# Changing a nanobody's interface with a molybdopterin synthase subunit

The target was the molybdopterin synthase sulfur carrier subunit from Burkholderiales: MSGATIKVLYFARVAELVGKRTEDWPLAETVTGAQLLAALAARYPQLEPAERLKLAVNQTHVKVGASVRPGDEVAVFEPVTGG

The starting binder was a 119-residue nanobody: QWQLVESGGGLVQAGGSLRLSCTASGFTISNYLMGWYRQTAGNEREWVAFINSGGGTDYADSVKGRFTISRDNAKNTVYLQMNSLKPEDTAVYYCAALGDYDDYPSVYWGQGTPVTVSS

Modelled complex:
């Protein structure tokens, strides 16, 4: 859809690094989680290396190869301690 | 060594056109989300366009209908055709390779190519 977005939720240290808890992120075409994380690190370089980040799509924790589609809600966070 | 090199920037009058190119060396872009960003002095880098590995495209609202992103995987190159240019389009344009399909989310940047649109 034209003007389509996803809603990005930032948690804990990720929110501190970005300076926001939530953001409407432009996305009209499906990408993978890995690609979204790379795009976020492109916008917020303090998130590098993006490999440390995890995501949940619509409240389900997913692998980085999972699809992220327009209209999704995406949580971005770091793995728990020990990981 | 992994590298992205942009070219095609320059000075153009409002209403004019430019075509930017971005050629990768040291890696193959075929599975990457490729993008163009732009930045003016004192401002944050702004997303312009994406093209996914399947050729699907996405554009910032400010450039929709005027800019077209494309890729030529055989030449390991991404293009940005910029038409109907406005003074607001003046910026340094950066090419980016944004994450392999289902590998680690890596970001590779080009060095940037300046574009100036005079009124």

The site comprised a target strand at W25 to E29, the following loop and an alanine-rich helix from A34 to R43, with A50 and E51 nearby. The nanobody's CDR2 lay along the strand, CDR3 covered the helix, and framework residues reached target P26, A42 and R43. Positions are numbered sequentially along each chain, not by an antibody scheme.

All structures and binding effects here, however plausible, were computed rather than measured. Each design was built on and compared with the best one so far, called the reference.

## V107L

The predicted effect of V107L on affinity was strongly detrimental. In CDR3, V107 had rested against target A38, whereas the leucine variant could not be placed reliably. A longer side chain may not have fitted so near the helix.

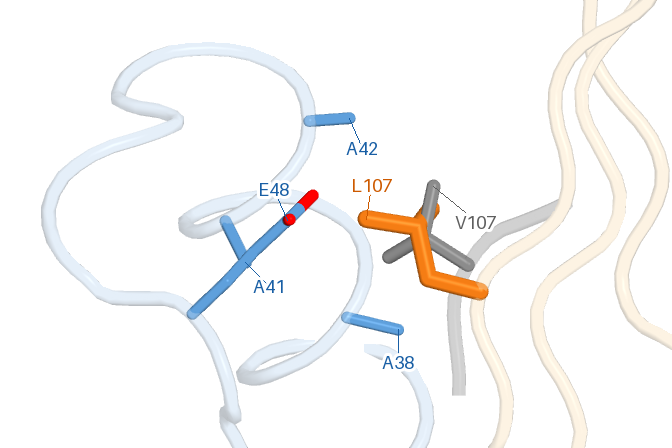
V107L overlaid on the reference pose near target A38, A41 and A42, with the old side chain gray, the new one orange and target residues blue. Dashes in these pictures mark polar contacts in a single prediction; only those that persist from model to model count as bonds in the text.

## L98Q

With L98Q, binding was expected to fall far below that of the reference. L98 in CDR3 had also contacted target A38, and no dependable complex emerged with glutamine. Burying a polar amide against an alanine methyl group was probably costly.

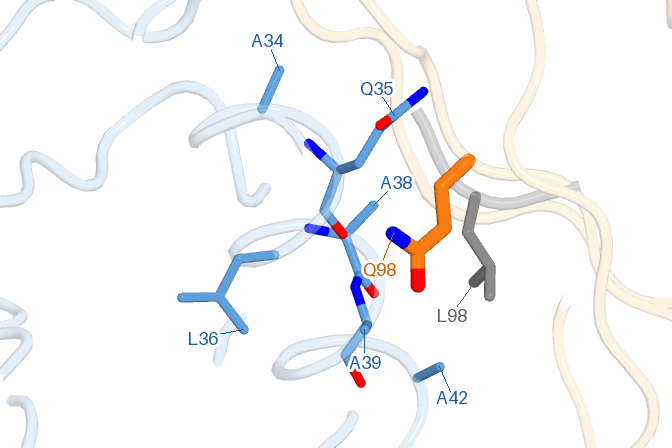
L98Q overlaid on the reference pose beside target Q35, A38 and A39.

## L33S, T57N and Y101S

Under L33S, T57N and Y101S, modelled binding was much worse. L33 in CDR1 had packed against target V31 and Q35, while binder T57 and Y101 only grazed the surface. Losing the leucine's packing was a plausible cause, but the new pose was uncertain and no change was tried alone.

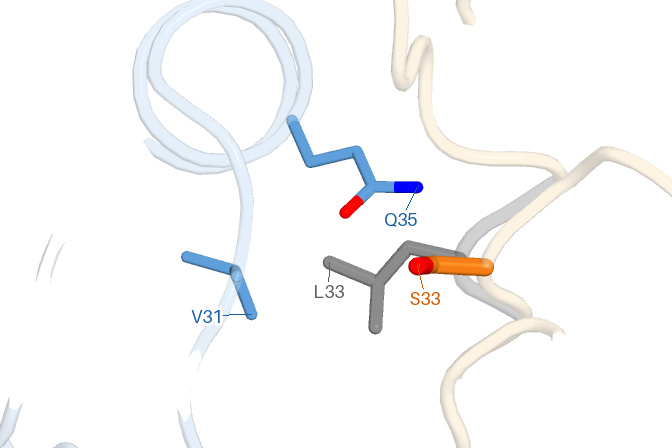
L33S overlaid on the reference pose beside target V31 and Q35.

## Y104K

The Y104K variant's affinity was estimated to be higher than that of the reference. The CDR3 tyrosine had lain against target E51, whereas lysine merely brushed target A34. A positive charge may have suited the neighborhood of E51, but no salt bridge appeared, so the contacts did not explain the gain. This design became the reference.

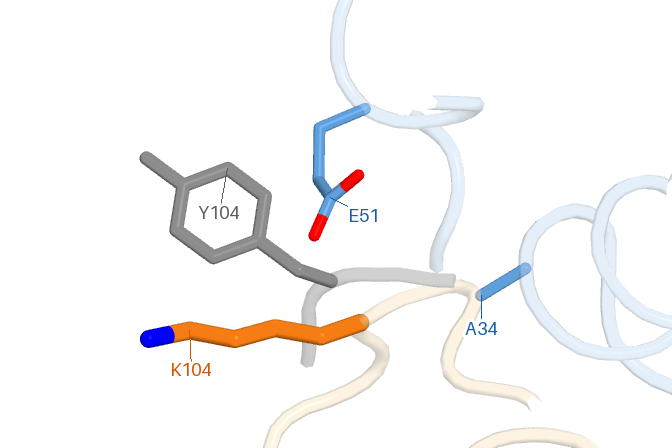
Y104K with target A34 and E51.

## G56Y

Engineered into the new reference, G56Y was predicted to loosen binding greatly. G56 in CDR2 had lightly touched target E29, and the variant had no convincing pose. A rigid ring may have crowded the target strand or disturbed the CDR2 turn.

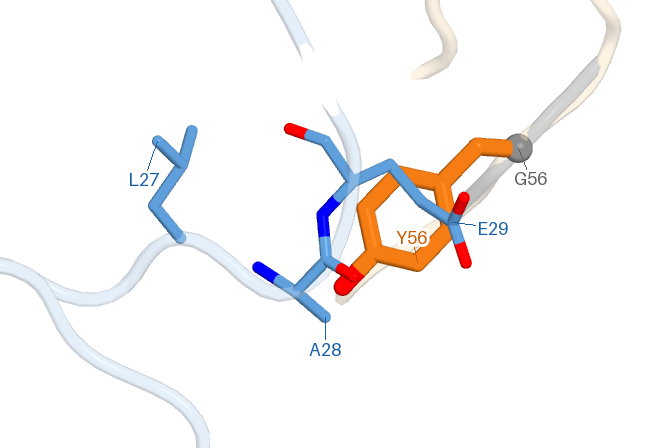
G56Y overlaid on the reference pose near target L27, A28 and E29.

## G56Y, S106K and V107L

The computed effect of G56Y, S106K and V107L together was severely detrimental. Binder S106 had skimmed target A38, beside the firmer contact made by V107, and the variant's placement was unreliable. G56Y and V107L had each fared badly alone, so the result said little about lysine at 106.

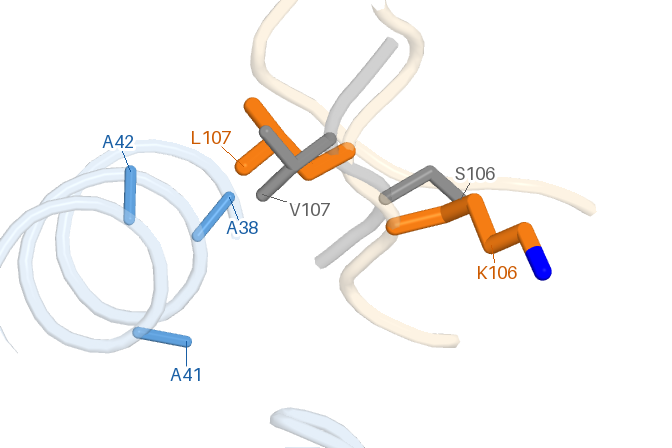
V107L and S106K with target A38, A41 and A42.

## G56Y, T57K and D100S

Once G56Y, T57K and D100S were introduced, binding was expected to decrease sharply. Binder T57 had grazed target A28 and E29, and D100 had no consistent partner. Lysine could in principle complement E29, but no credible complex formed, and the tyrosine at 56 may have been enough to prevent one.

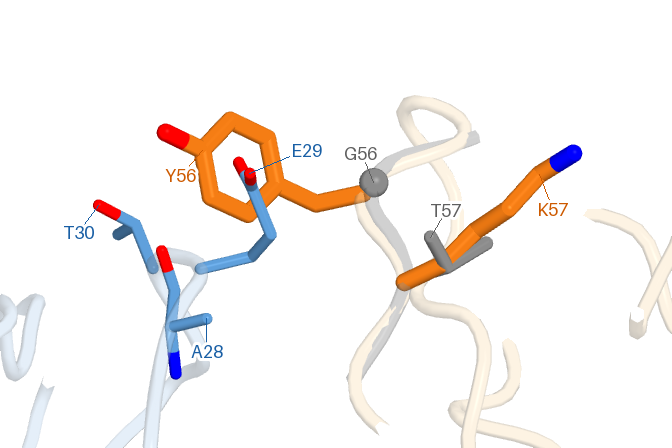
G56Y and T57K overlaid on the reference pose beside target A28, E29 and T30.

## V107L alongside K104

Under V107L, now in a binder carrying K104, predicted binding was again much worse. The valine's contact with target A38 once more gave way to an uncertain pose, suggesting that the change at 104 had made no extra room.

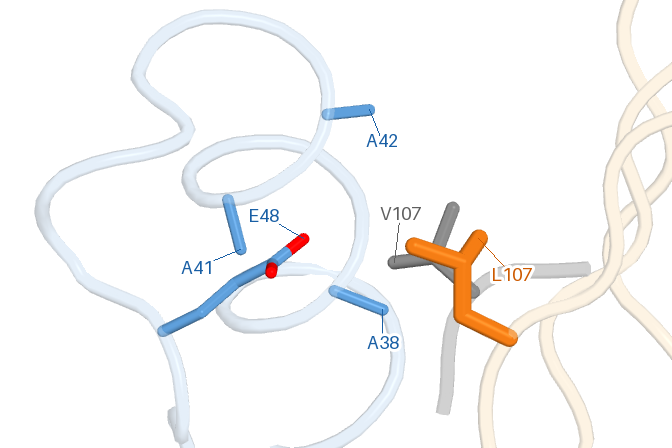
V107L overlaid on the reference pose near target A38, A41 and A42.

## N52D, G99L and D103E

Affinity with N52D, G99L and D103E was estimated to be far lower than that of the reference. N52 in CDR2 had hydrogen-bonded to the backbone of target T30, while G99 and D103 in CDR3 made only light contacts. The variant could not be positioned with confidence. Aspartate may have been repelled by target E29, or leucine may have crowded the helix.

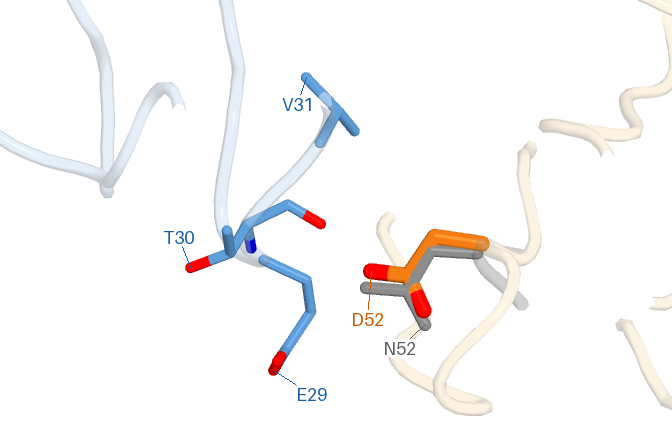
N52D overlaid on the reference pose beside target E29, T30 and V31.

## D100A, K104Y and S106P

Built into the reference, D100A, K104Y and S106P were predicted to weaken binding markedly. These CDR3 positions had at most brushed target A34 or A38, yet no reliable pose remained. The design undid the favorable lysine change, and proline may also have distorted the loop.

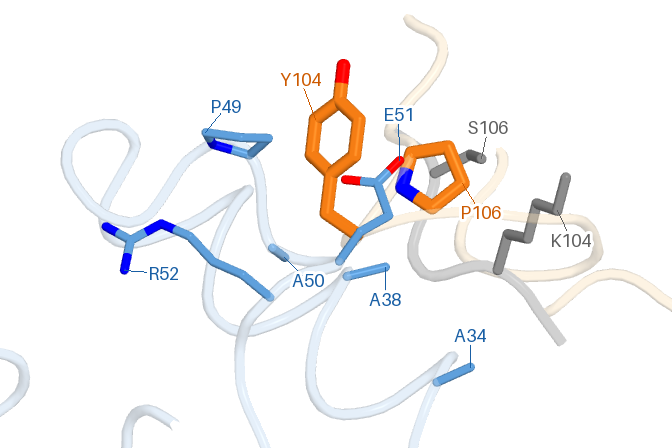
K104Y and S106P overlaid on the reference pose near target A34, A38 and E51.

## N31T, N52H and S106V

The predicted effect of N31T, N52H and S106V was strongly beneficial. Histidine at 52 exchanged the asparagine's hydrogen bond to the target T30 backbone for packing against target L27 and E29. Position 31 in CDR1 lost its backbone hydrogen bond to target Q35, and V106, like the serine before it, only skimmed target A38.

Elsewhere, framework Y37 gained a hydrogen bond to the backbone of target A39 and packing against R43, and framework R45 bonded to the backbone of target A42. Binder L33 drew away from target V31 and Q35. The nanobody appeared to have settled differently on the helix, though no single change could be credited. All three were carried forward in the new reference.

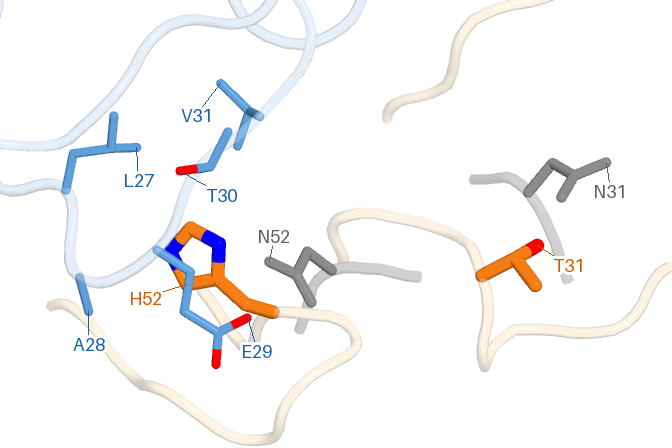
N52H and N31T with target L27 through V31.

## G56K

With G56K, binding was expected to stay about level with the reference. Lysine kept the backbone hydrogen bond that G56 now made to target E29 and added packing against A28 and E29, while binder K104 reached target E51. In this reference, position 56 evidently had room for a flexible side chain, but the added contacts brought no clear gain and glycine was retained.

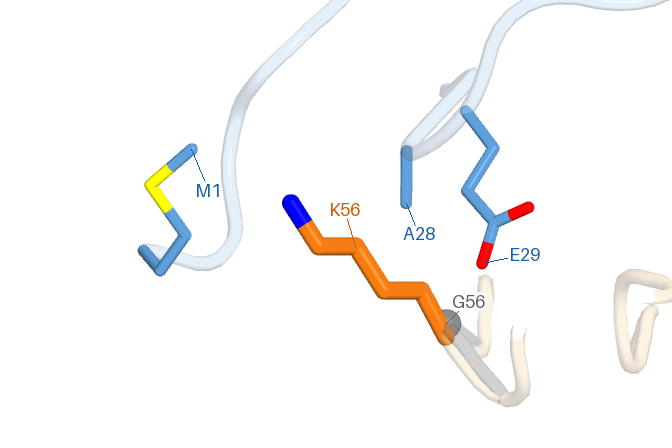
G56K with target M1, A28 and E29.

## D100S

Under D100S, modelled binding was essentially unaffected. In this reference, D100 hydrogen-bonded to target T32 and lay against A34, whereas serine only grazed A34. Binder H52 also lost its packing with target L27, but binder L33, K104 and V107 gained contacts with target Q35, E51 and A42, respectively. These shifts may have cancelled out, and aspartate stayed.

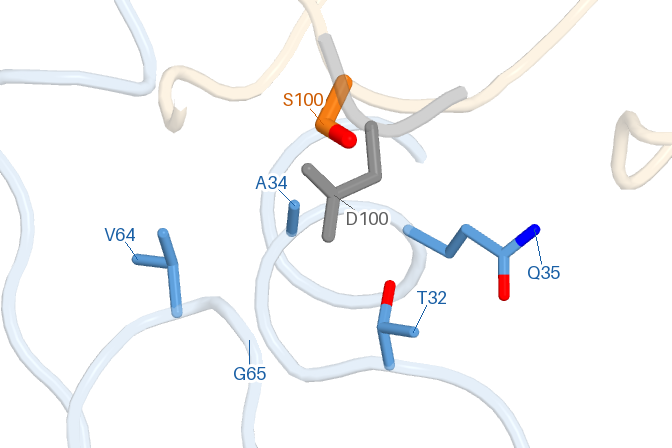
D100S with target T32, A34 and Q35.

## V107F

The V107F variant's affinity was estimated to be far below that of the reference. Valine had still rested on target A38, and phenylalanine left no trustworthy pose. As with leucine, the likely problem was size.

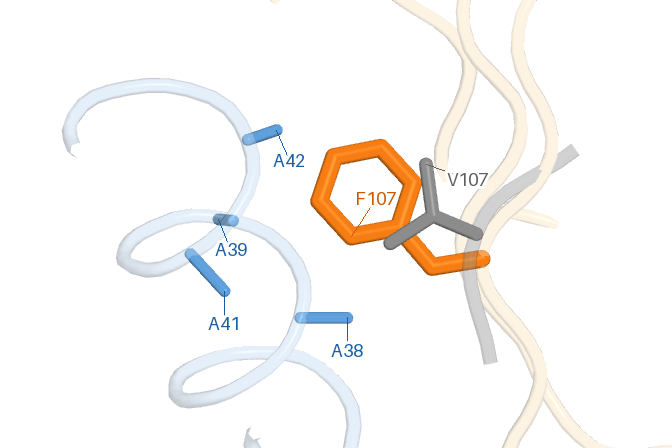
V107F overlaid on the reference pose near target A38, A39, A41 and A42.

## D58R, Y59R and V107I

Introduced into the reference, D58R, Y59R and V107I were predicted to loosen binding severely. D58 in CDR2 had lain along target P26 to A28 and hydrogen-bonded to the backbone of L27 and A28, while binder Y59 hardly reached P26. The variant had no well-defined pose. Arginine cannot replace aspartate as an acceptor for backbone amides, a plausible cause, although isoleucine also added bulk at the sensitive position 107.

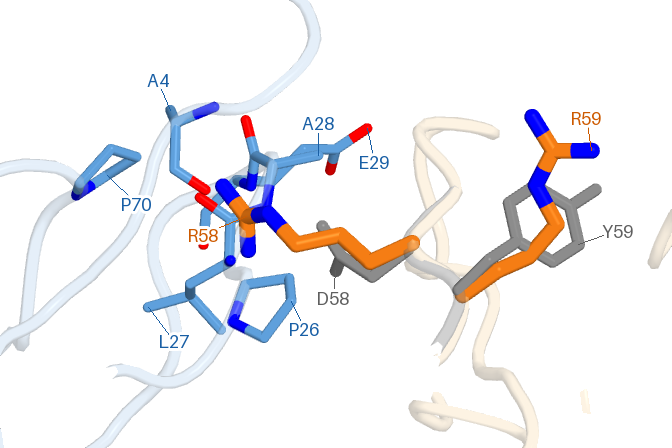
D58R and Y59R overlaid on the reference pose beside target P26 through E29.

## G99N

The computed effect of G99N on affinity was strongly detrimental. G99 in CDR3 had only glancing contacts with target A34, Q35 and A38, yet the asparagine variant could not be placed reliably. Glycine probably mattered by leaving room for the helix or by permitting a particular loop shape.

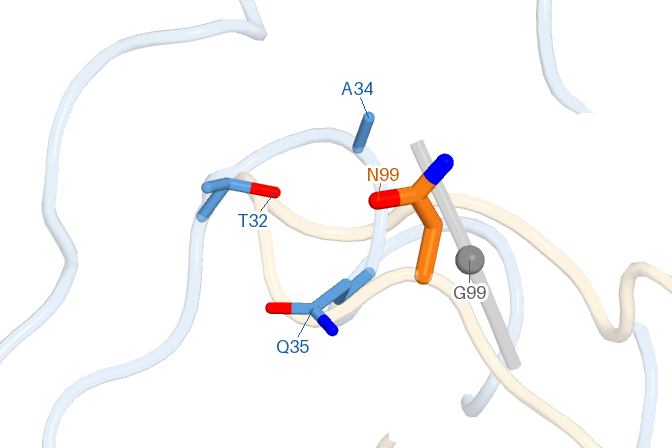
G99N overlaid on the reference pose near target T32, A34 and Q35.

## K104F

Once K104F was made, binding was expected to drop steeply. Lysine had lightly touched target A34 and E51, and no convincing complex emerged with phenylalanine. Together with the tyrosine results, this suggested that a flexible, charged side chain suited the spot better than an aromatic ring.

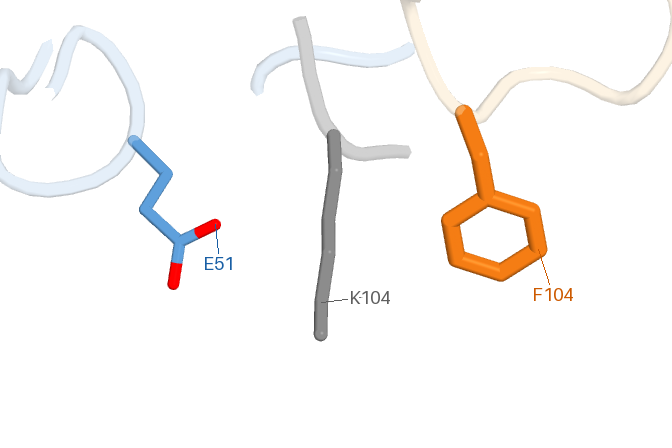
K104F overlaid on the reference pose beside target E51.

## T31R, L33I and D103Y

Under T31R, L33I and D103Y, predicted binding was worse. Each new residue made a closer contact: the R31 backbone bonded to target Q35, I33 met target V31 and Q35, and Y103 lay on target G65. However, binder W47 and H52 lost their packing with target W25 and L27, respectively. Those losses along the strand may have outweighed the local gains.

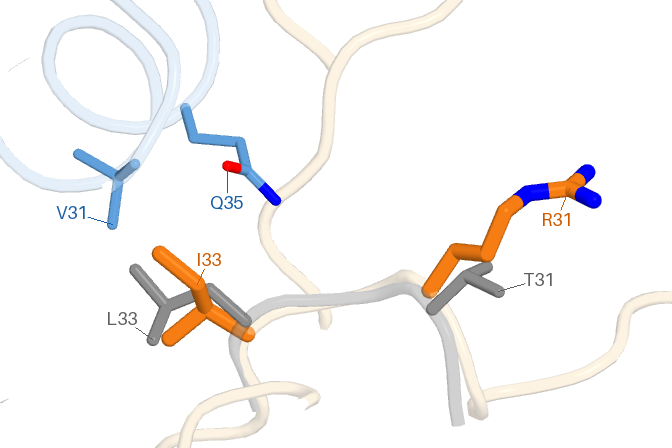
L33I and T31R with target V31 and Q35.

## The resulting design and the target's preferences

The best design carried N31T, N52H, Y104K and S106V, and was predicted to bind far better than the starting nanobody.

Its sequence was: QWQLVESGGGLVQAGGSLRLSCTASGFTISTYLMGWYRQTAGNEREWVAFIHSGGGTDYADSVKGRFTISRDNAKNTVYLQMNSLKPEDTAVYYCAALGDYDDKPVVYWGQGTPVTVSS

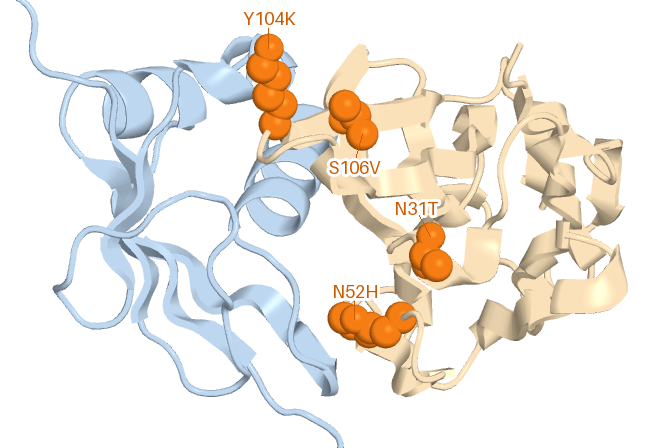
The whole final complex, with the target pale blue, the binder pale orange and the side chains changed by N31T, N52H, Y104K and S106V as orange spheres.

Along the target strand, the predictions favored binder D58 bonding to the backbone, aromatic W47, F50 and H52 supplying packing, and the backbone of G54 to G56 bonding to target E29. The support for H52 came only together with T31 and V106.

Against the target helix, they favored a close nonpolar fit from binder L98, P105 and V107, with glycine at 99 and lysine at 104 near target E51. Framework Y37, R45 and W109 held the helix end, where binder E44 formed a salt bridge with target R43.

The predictions tolerated lysine at binder position 56 and serine at 100. They argued against larger side chains at 99 and 107, glutamine at 98, tyrosine at 56 and aromatic rings at 104. Less directly, they discouraged replacing D58 or gaining peripheral contacts at the expense of packing along the strand.